Variants of a minibinder against a GPP34 domain-containing protein

The target was a GPP34 domain-containing protein, possibly a single domain of it. The site centred on an alanine-rich helix with acidic residues near its start, flanked by loops and part of another helix.

Target sequence: MTDNLSLPCLMYLLAHDAAAEAPYDRARTALLVRAAALTDLALRGRLREDGGTVTASGTPPTGDVVLDGVLREAGDGHGFKFLVRRHRKRTLAQVEDQLAAAGLLRVKEPRTPFGARRPAVTDPAEPAALHARLATALHDATPVRELPATDAALLALASAGGIRSVVSRREDKTYRARIDACTKSLACLAPGLEHAVRDLPTTMIAAQGGMGGS

Starting 67-residue minibinder: MEKKHYEVYSRDKKEVIRRARELRKEIERRYGDKTRRLFLFPSPRYGYLVVIGPPSARRIFKVYEIR

Predicted complex (target, then binder):
Amino acid sequence: MTDNLSLPCLMYLLAHDAAAEAPYDRARTALLVRAAALTDLALRGRLREDGGTVTASGTPPTGDVVLDGVLREAGDGHGFKFLVRRHRKRTLAQVEDQLAAAGLLRVKEPRTPFGARRPAVTDPAEPAALHARLATALHDATPVRELPATDAALLALASAGGIRSVVSRREDKTYRARIDACTKSLACLAPGLEHAVRDLPTTMIAAQGGMGGS
Amino acid sequence: MEKKHYEVYSRDKKEVIRRARELRKEIERRYGDKTRRLFLFPSPRYGYLVVIGPPSARRIFKVYEIR
């Protein structure tokens, strides 16, 4: 099941708190799924970077509603950091809808205007197996360049996004060189992508301060 | 080499739990690690999955924990 999911969908499942029936931190997860979508598009060869500006391939759509939405935003003179922040609430809702269509979430709408959406996982074995997959990738002696590129990307994103179920604080210290290698591998796709992922903690703090008034 | 977690799958709920408990005992015997927790995940696709994980996994999977 998860083998067919895009990186933003996989990151969402990793950031989901089963007890709360919601992401651990909806605002941080919104930024994380944006970074994951940009990484996924870069892995597909659909993004280029020139002079700090992200441009898109003019080829056919990917066929993924979330990825195609992000792809259409490229080419407007913006870098990766701006694109991480752009439309993040909409993109997060689209990821939840996509996972619901795949049968992995059941999204209950609130009964009152003050109620919160409750996107509950319907098949909890899938996020559990995904956690196990990434724990293997983190702990194994396999060189980073020999990991599936998606595993290296997920480790980099989970570490930068503060997903402690995937990379604990102790693991962040113990495997720092390995995580850094995963993050550096993103520079091969685009230097600005690596920088945007490394800056996610700062972006999340800044967005929290800006979003604290909204 | 002790893994961060281990997985056991079965379509039979009683079997998967039994096998996971046996594997936890083997891990305790082999590595001296008595901290392992069990988490049971139902799945339409797989039947049942038990993860034998570290105590920190409770932060995420507390609702699935079994003895």
């Amino acid at each position: 099941m998860t083998d067919n999911l895009s990186l933003p969908c996989l990151m969402y499942l990793l950031a989901h708190d089963a007890a709360a029936e919601a992401p651990y931190d909806r605002a941080r997860t919104a930024l994380l799924v944006r970074a994951a979508a940009l990484t996924d598009l870069a892995l597909r060869g659909r993004l280029r970077e020139d002079g700090g500006t992200v441009t898109a391939s003019g080829t056919p759509p990917t066929g993924d509603v979330v990825l195609d939405g992000v792809l259409r935003e490229a080419g407007d003179g913006h870098g990766f950091k701006f694109l991480v922040r752009r439309h993040r609430k909409r993109t997060l809702a689209q990821v939840e809808d996509q996972l619901a269509a795949a049968g992995l979430l059941r999204v209950k709408e609130p009964r009152t205007p003050f109620g919160a959406r409750r996107p509950a996982v319907t098949d909890p074995a899938e996020p559990a197996a995904l956690h196990a997959r990434l724990a293997t990738a983190l702990h194994d002696a396999t060189p980073v360049r020999e990991l599936p590129a998606t595993d290296a990307a997920l480790l980099a994103l989970a570490s930068a996004g503060g997903i402690r179920s995937v990379v604990s604080r102790r693991e962040d210290k113990t495997y720092r060189a390995r995580i850094d290698a995963c993050t550096k591998s993103l520079a091969c796709l685009a230097p600005g992508l690596e920088h945007a992922v490394r800056d996610l903690p700062t972006t999340m703090i800044a967005a929290q301060g800006g979003m604290g008034g909204s | 080499m002790e893994k961060k977690h281990y997985e056991v799958y079965s379509r039979d709920k009683k079997e998967v739990i039994r096998r996971a408990r046996e594997l936890r005992k083997e891990i305790e015997r082999r590595y001296g690690d008595k901290t392992r927790r069990l988490f049971l995940f139902p799945s339409p696709r797989y039947g049942y999955l038990v993860v034998i994980g570290p105590p920190s996994a409770r932060r995420i999977f507390k609702v699935y924990e079994i003895r």

None of these binders was made or assayed; all structures and outcomes were computed. At the start, binder Phe41 and Phe61 lay against the target helix between Pro124 and His131, while binder Lys4 and His5 met it farther along. Each variant was built on the running best, initially this design.

H5M changed a binder loop histidine that touched target Ala132 and hydrogen-bonded to its backbone. The variant was a stronger predicted hit than the start and became the running best. Met5 gave up the hydrogen bond but reached target Ala135 as well as Ala132. The added nonpolar contact may have helped, though binder Lys3 also gained target His139 and other contacts shifted.

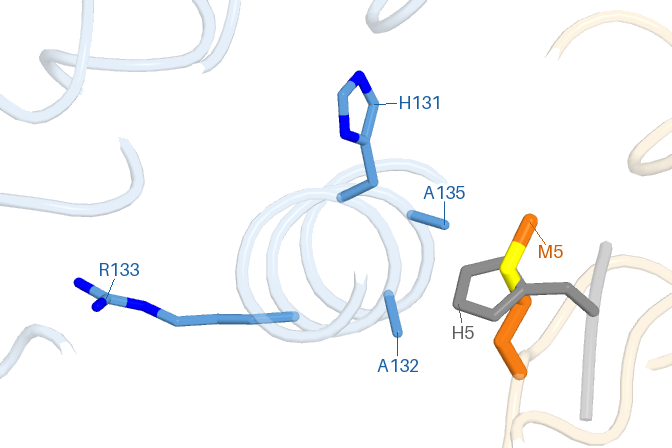
H5M beside target Ala132 and Ala135, with the old side chain gray, the new one orange and target residues blue. Throughout, dashed lines are the polar contacts of just the one model drawn; the text counts only contacts that most of the models share.

R59D replaced an arginine in the binder's second helix that hydrogen-bonded to the backbone of target Arg164. Predicted affinity was maintained, and the running best stayed. Asp59 made no lasting contact, so the lost bond was perhaps minor, or offset by a new one between binder Tyr46 and target Glu126.

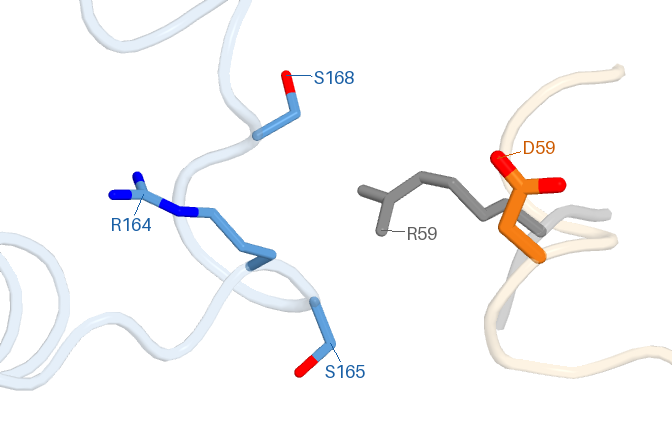
R59D near target Arg164, Ser165 and Ser168.

K4S, E7V and V51F came together. Binder loop residue Lys4 had grazed target Thr136 and His139, Glu7 in the first strand had rested on target Ala129 and Ala132, and Val51 in the third strand had no regular partner. The complex was expected to form less readily, and the edits were dropped. No reliable pose emerged, leaving the responsible edit unknown.

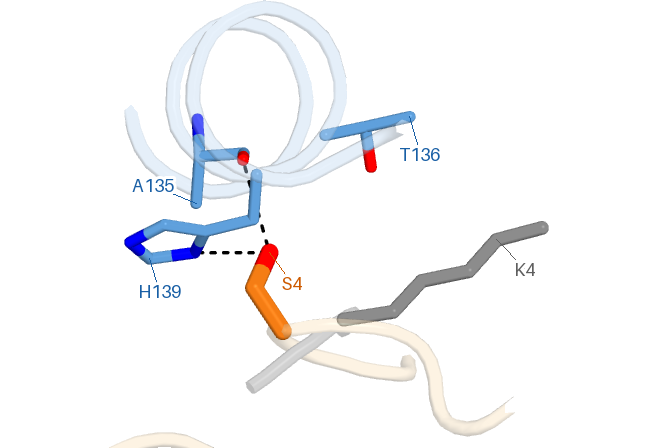
K4S near target Ala135, Thr136 and His139.

R45Y removed a binder loop arginine that formed salt bridges with target Asp123 and Glu126 and hydrogen-bonded to the backbone of target Ala102. This was a far weaker predicted hit than the running best and was set aside. Its placement was uncertain, plausibly because neutral tyrosine could not supply the charge that matched the acidic patch.

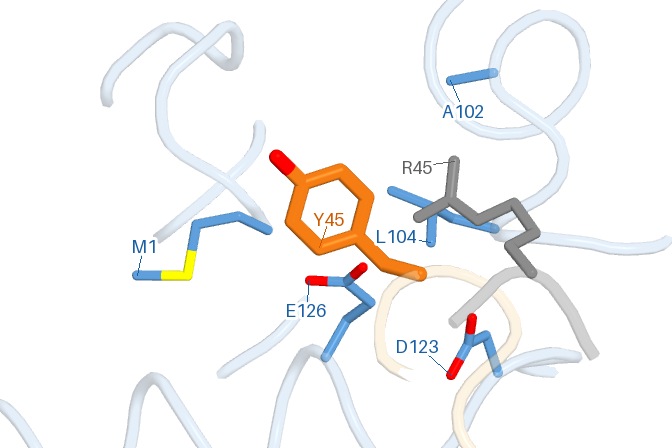
R45Y, laid onto the earlier design's pose, near target Ala102, Asp123 and Glu126.

K3D reversed the charge of a binder loop lysine that leaned on target His139 and hydrogen-bonded to it through its own backbone. Computed affinity held level, so Lys3 stayed. Asp3 preserved both contacts, although it sat near the like-charged target Glu171. A backbone bond depends little on the side chain, which may explain the tolerance.

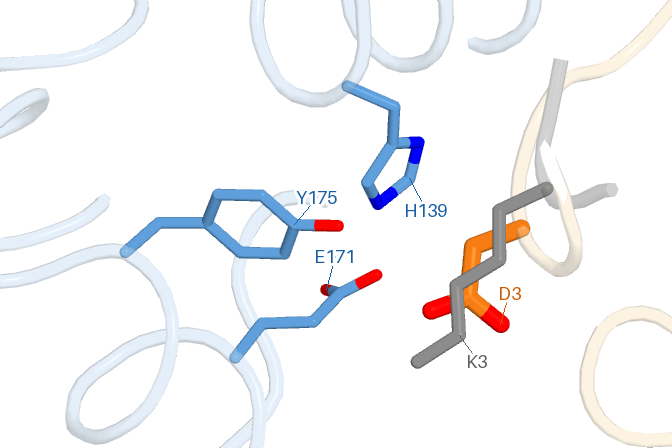
K3D near target His139, Glu171 and Tyr175.

V51I enlarged the binder's third-strand valine, which had no persistent target contact. The complex was predicted to form more readily, and the edit was carried forward. Ile51 now reached target Ala128. One extra carbon probably filled a gap above the small alanine while retaining the branched shape that suits a strand.

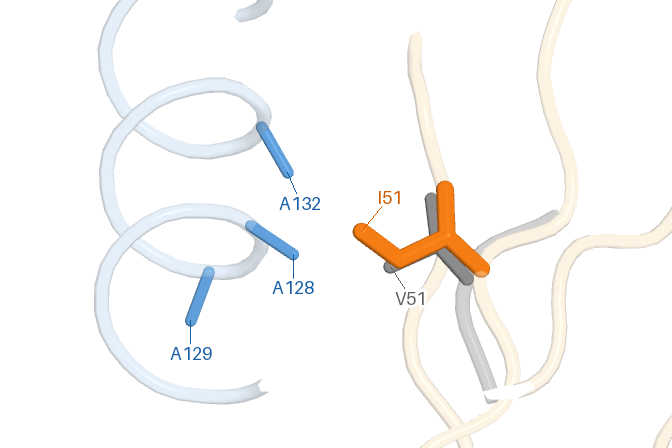
V51I near target Ala128, Ala129 and Ala132.

R45E altered binder Arg45, which in this running best touched target Met1 and formed a salt bridge with target Glu126. The result was a much weaker modelled hit and was discarded. It had no dependable pose. Attraction had probably turned to repulsion, and together with the tyrosine variant this suggested a need for positive charge here.

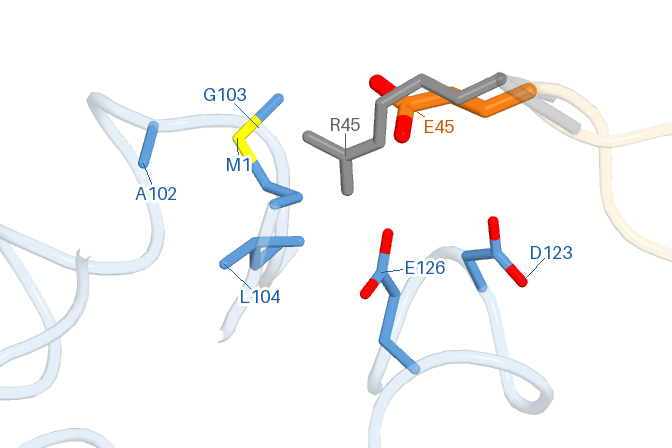
R45E near target Met1, Asp123 and Glu126.

K4F and M5H were paired in the binder's N-terminal loop, where Lys4 now lacked a stable contact and Met5 rested on target Ala132. Predicted affinity increased greatly, and both edits entered the running best. Phe4 lay against target Ala135 and His139, while the restored His5 kept Ala132. An aromatic ring covering that end of the helix was a plausible cause, but neither edit was tried alone on this background.

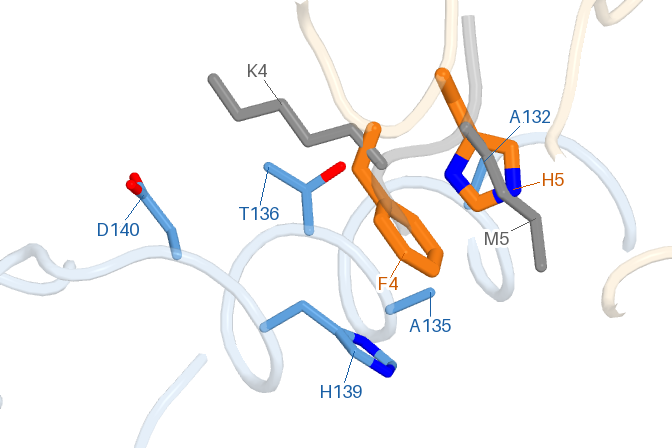
K4F and M5H near target Ala132, Ala135, Thr136 and His139.

Y46E replaced a tyrosine in the binder's third strand that only brushed target Glu126. The complex was expected to form far less readily, so Tyr46 stayed. Glu46 put a negative charge beside Glu126, and a backbone hydrogen bond between binder Pro42 and target Ala125 disappeared. Repulsion likely disturbed this part of the interface.

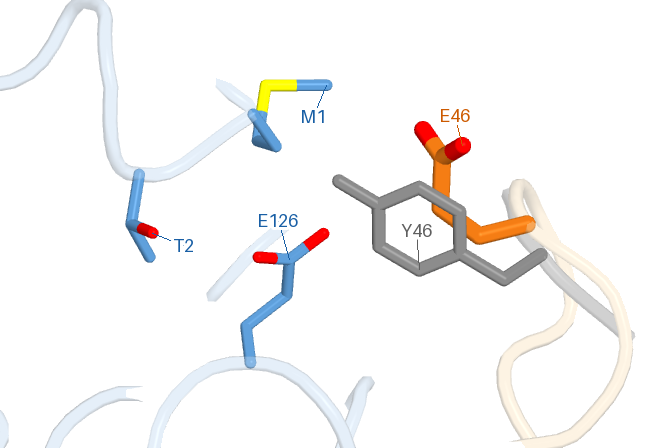
Y46E near target Met1, Thr2 and Glu126.

F61L changed a phenylalanine in the binder's second helix that sat against target Ala128 and His131. The variant was a far weaker computed hit and was not kept. It could not be placed with confidence. Leucine, though hydrophobic, presumably lacked the reach and flat face to span the alanine and the histidine ring.

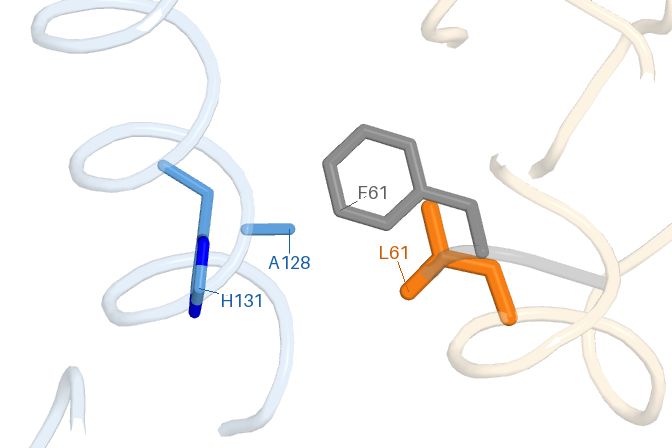
F61L near target Ala128 and His131.

Y9I, F41L and L49M edited the binder's first, second and third strands. Tyr9 had skimmed target Ala129, Phe41 had covered target Pro124, Ala125 and Ala128, and Leu49 had touched target Ala125 and Ala129. Predicted affinity fell sharply, and the set was dropped. Ile9 had no lasting contact, Leu41 kept the same partners, and Met49 held only Ala125. The backbone bond from binder Pro42 was again lost. Looser packing across the sheet seemed likely, but no single edit could be blamed.

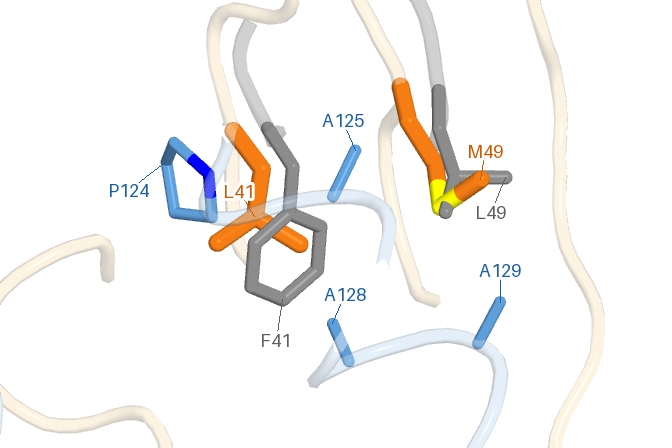
F41L and L49M near target Pro124, Ala125, Ala128 and Ala129.

F41M changed only the binder ring that covered target Pro124, Ala125 and Ala128. The modelled complex formed much less readily, and Phe41 was retained. Met41 touched both alanines but missed Pro124, and binder Pro42 lost its backbone bond to Ala125. The broad, rigid ring probably seated this strand in a way that a flexible chain could not.

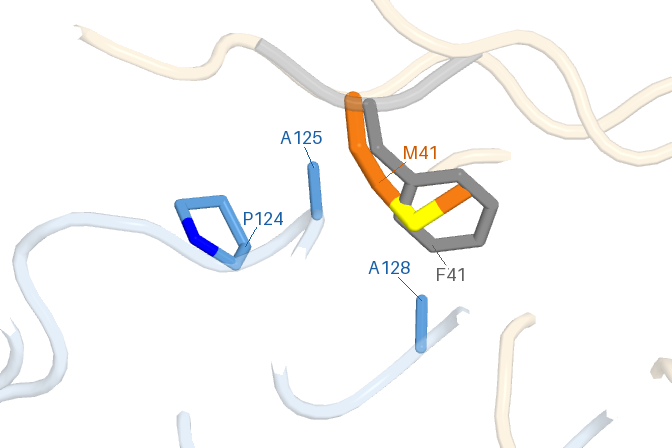
F41M near target Pro124, Ala125 and Ala128.

H5Y replaced the binder loop histidine resting on target Ala132. The predicted hit was comparable to the running best, which stood. Tyr5 added target Ala135, while binder Ile60 lost target His131. These changes may have cancelled, or Ala135 may have offered little more with binder Phe4 already on it.

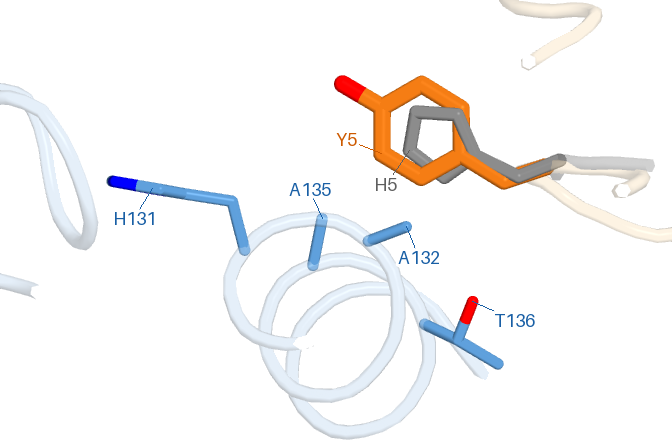
H5Y near target His131, Ala132 and Ala135.

P44Y exchanged a binder loop proline that lay against target Asp123. Computed affinity decreased, and the edit was left behind. Tyr44 touched target Thr122 instead. The compact proline may have fitted better, or held the turn between binder Ser43 and Arg45 in shape.

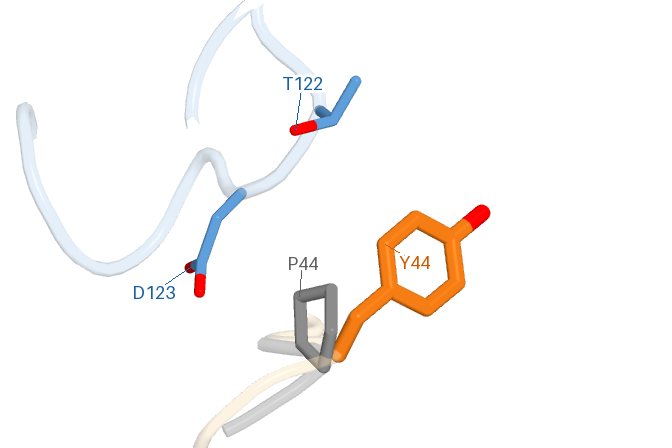
P44Y near target Thr122 and Asp123.

E26K and F61Y came together. Glu26, in the binder's first helix, had no regular target contact, while binder Phe61 met target Ala128 and His131. The complex was predicted to form less readily, and neither edit was kept. Lys26 also lacked a partner and Tyr61 touched the same residues as before, so the contacts did not explain the loss. Burying a hydroxyl might have been costly, but the charge change could not be excluded.

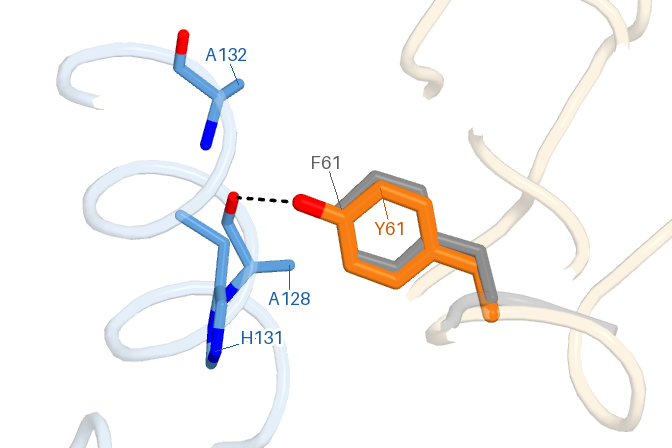
F61Y near target Ala128, His131 and Ala132.

Y46R, L49M and A57F were combined. In the binder's third strand, Tyr46 had grazed target Glu126 and Leu49 had touched target Ala125 and Ala129; Ala57, in its second helix, had no consistent contact. The variant was a stronger predicted hit and became the running best. Arg46 rested on target Met1, Met49 kept both alanines, and Phe57 reached target Ala132 and Ala135. Wider nonpolar coverage and positive charge near the acidic patch may both have helped, although Arg46 showed no salt bridge and no edit was isolated.

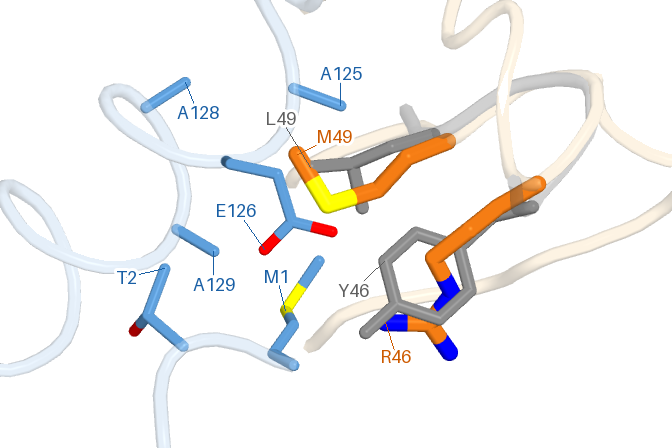
Y46R and L49M near target Met1, Ala125, Glu126 and Ala129.

R45Y, M49H and I51M changed binder Arg45, which paired with target Glu126, binder Met49, on target Ala125 and Ala129, and binder Ile51, on target Ala128. Predicted affinity decreased steeply, and the set was rejected. No trustworthy pose was obtained. R45Y had been damaging alone and might have sufficed here, so the other edits could not be judged.

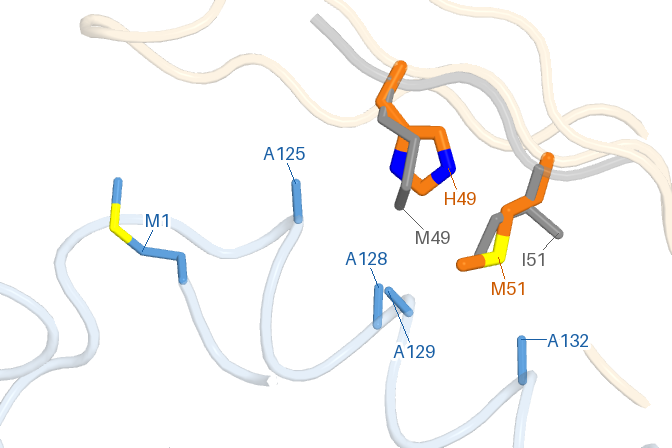
M49H and I51M near target Ala125, Ala128 and Ala129.

The best design overall carried K4F, Y46R, L49M, V51I and A57F, with position 5 back at histidine. It was predicted to bind far better than the start, and its interface was modelled with confidence.

Final sequence: MEKFHYEVYSRDKKEVIRRARELRKEIERRYGDKTRRLFLFPSPRRGYMVIIGPPSFRRIFKVYEIR

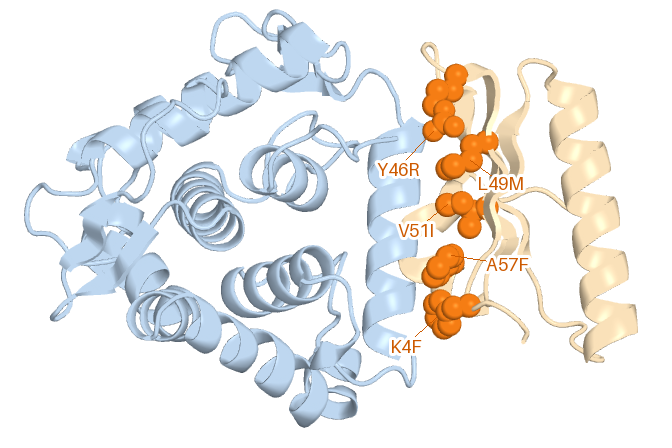
The whole final complex, with the target pale blue, the binder pale orange and side chains that differ from the start as orange spheres.

The predictions favored broad nonpolar side chains over the target helix's small alanines. Binder Phe41, on target Pro124, Ala125 and Ala128, and binder Phe61, on target Ala128 and His131, formed the centre, with isoleucine at 51 and leucine or methionine at 49 alongside. Binder Phe4 and Phe57 extended the cover around target Ala135, though each arrived with other edits. At the acidic end, the predictions favored binder Arg45 facing target Glu126 and binder Pro44 against target Asp123, with tyrosine or arginine at 46. Binder positions 3, 5 and 59 were more forgiving. The changes to avoid were losing the positive charge at 45, placing an acid at 45 or 46, swapping Pro44 for a bulky ring, and trading the phenylalanine at 41 or 61 for a nonaromatic chain.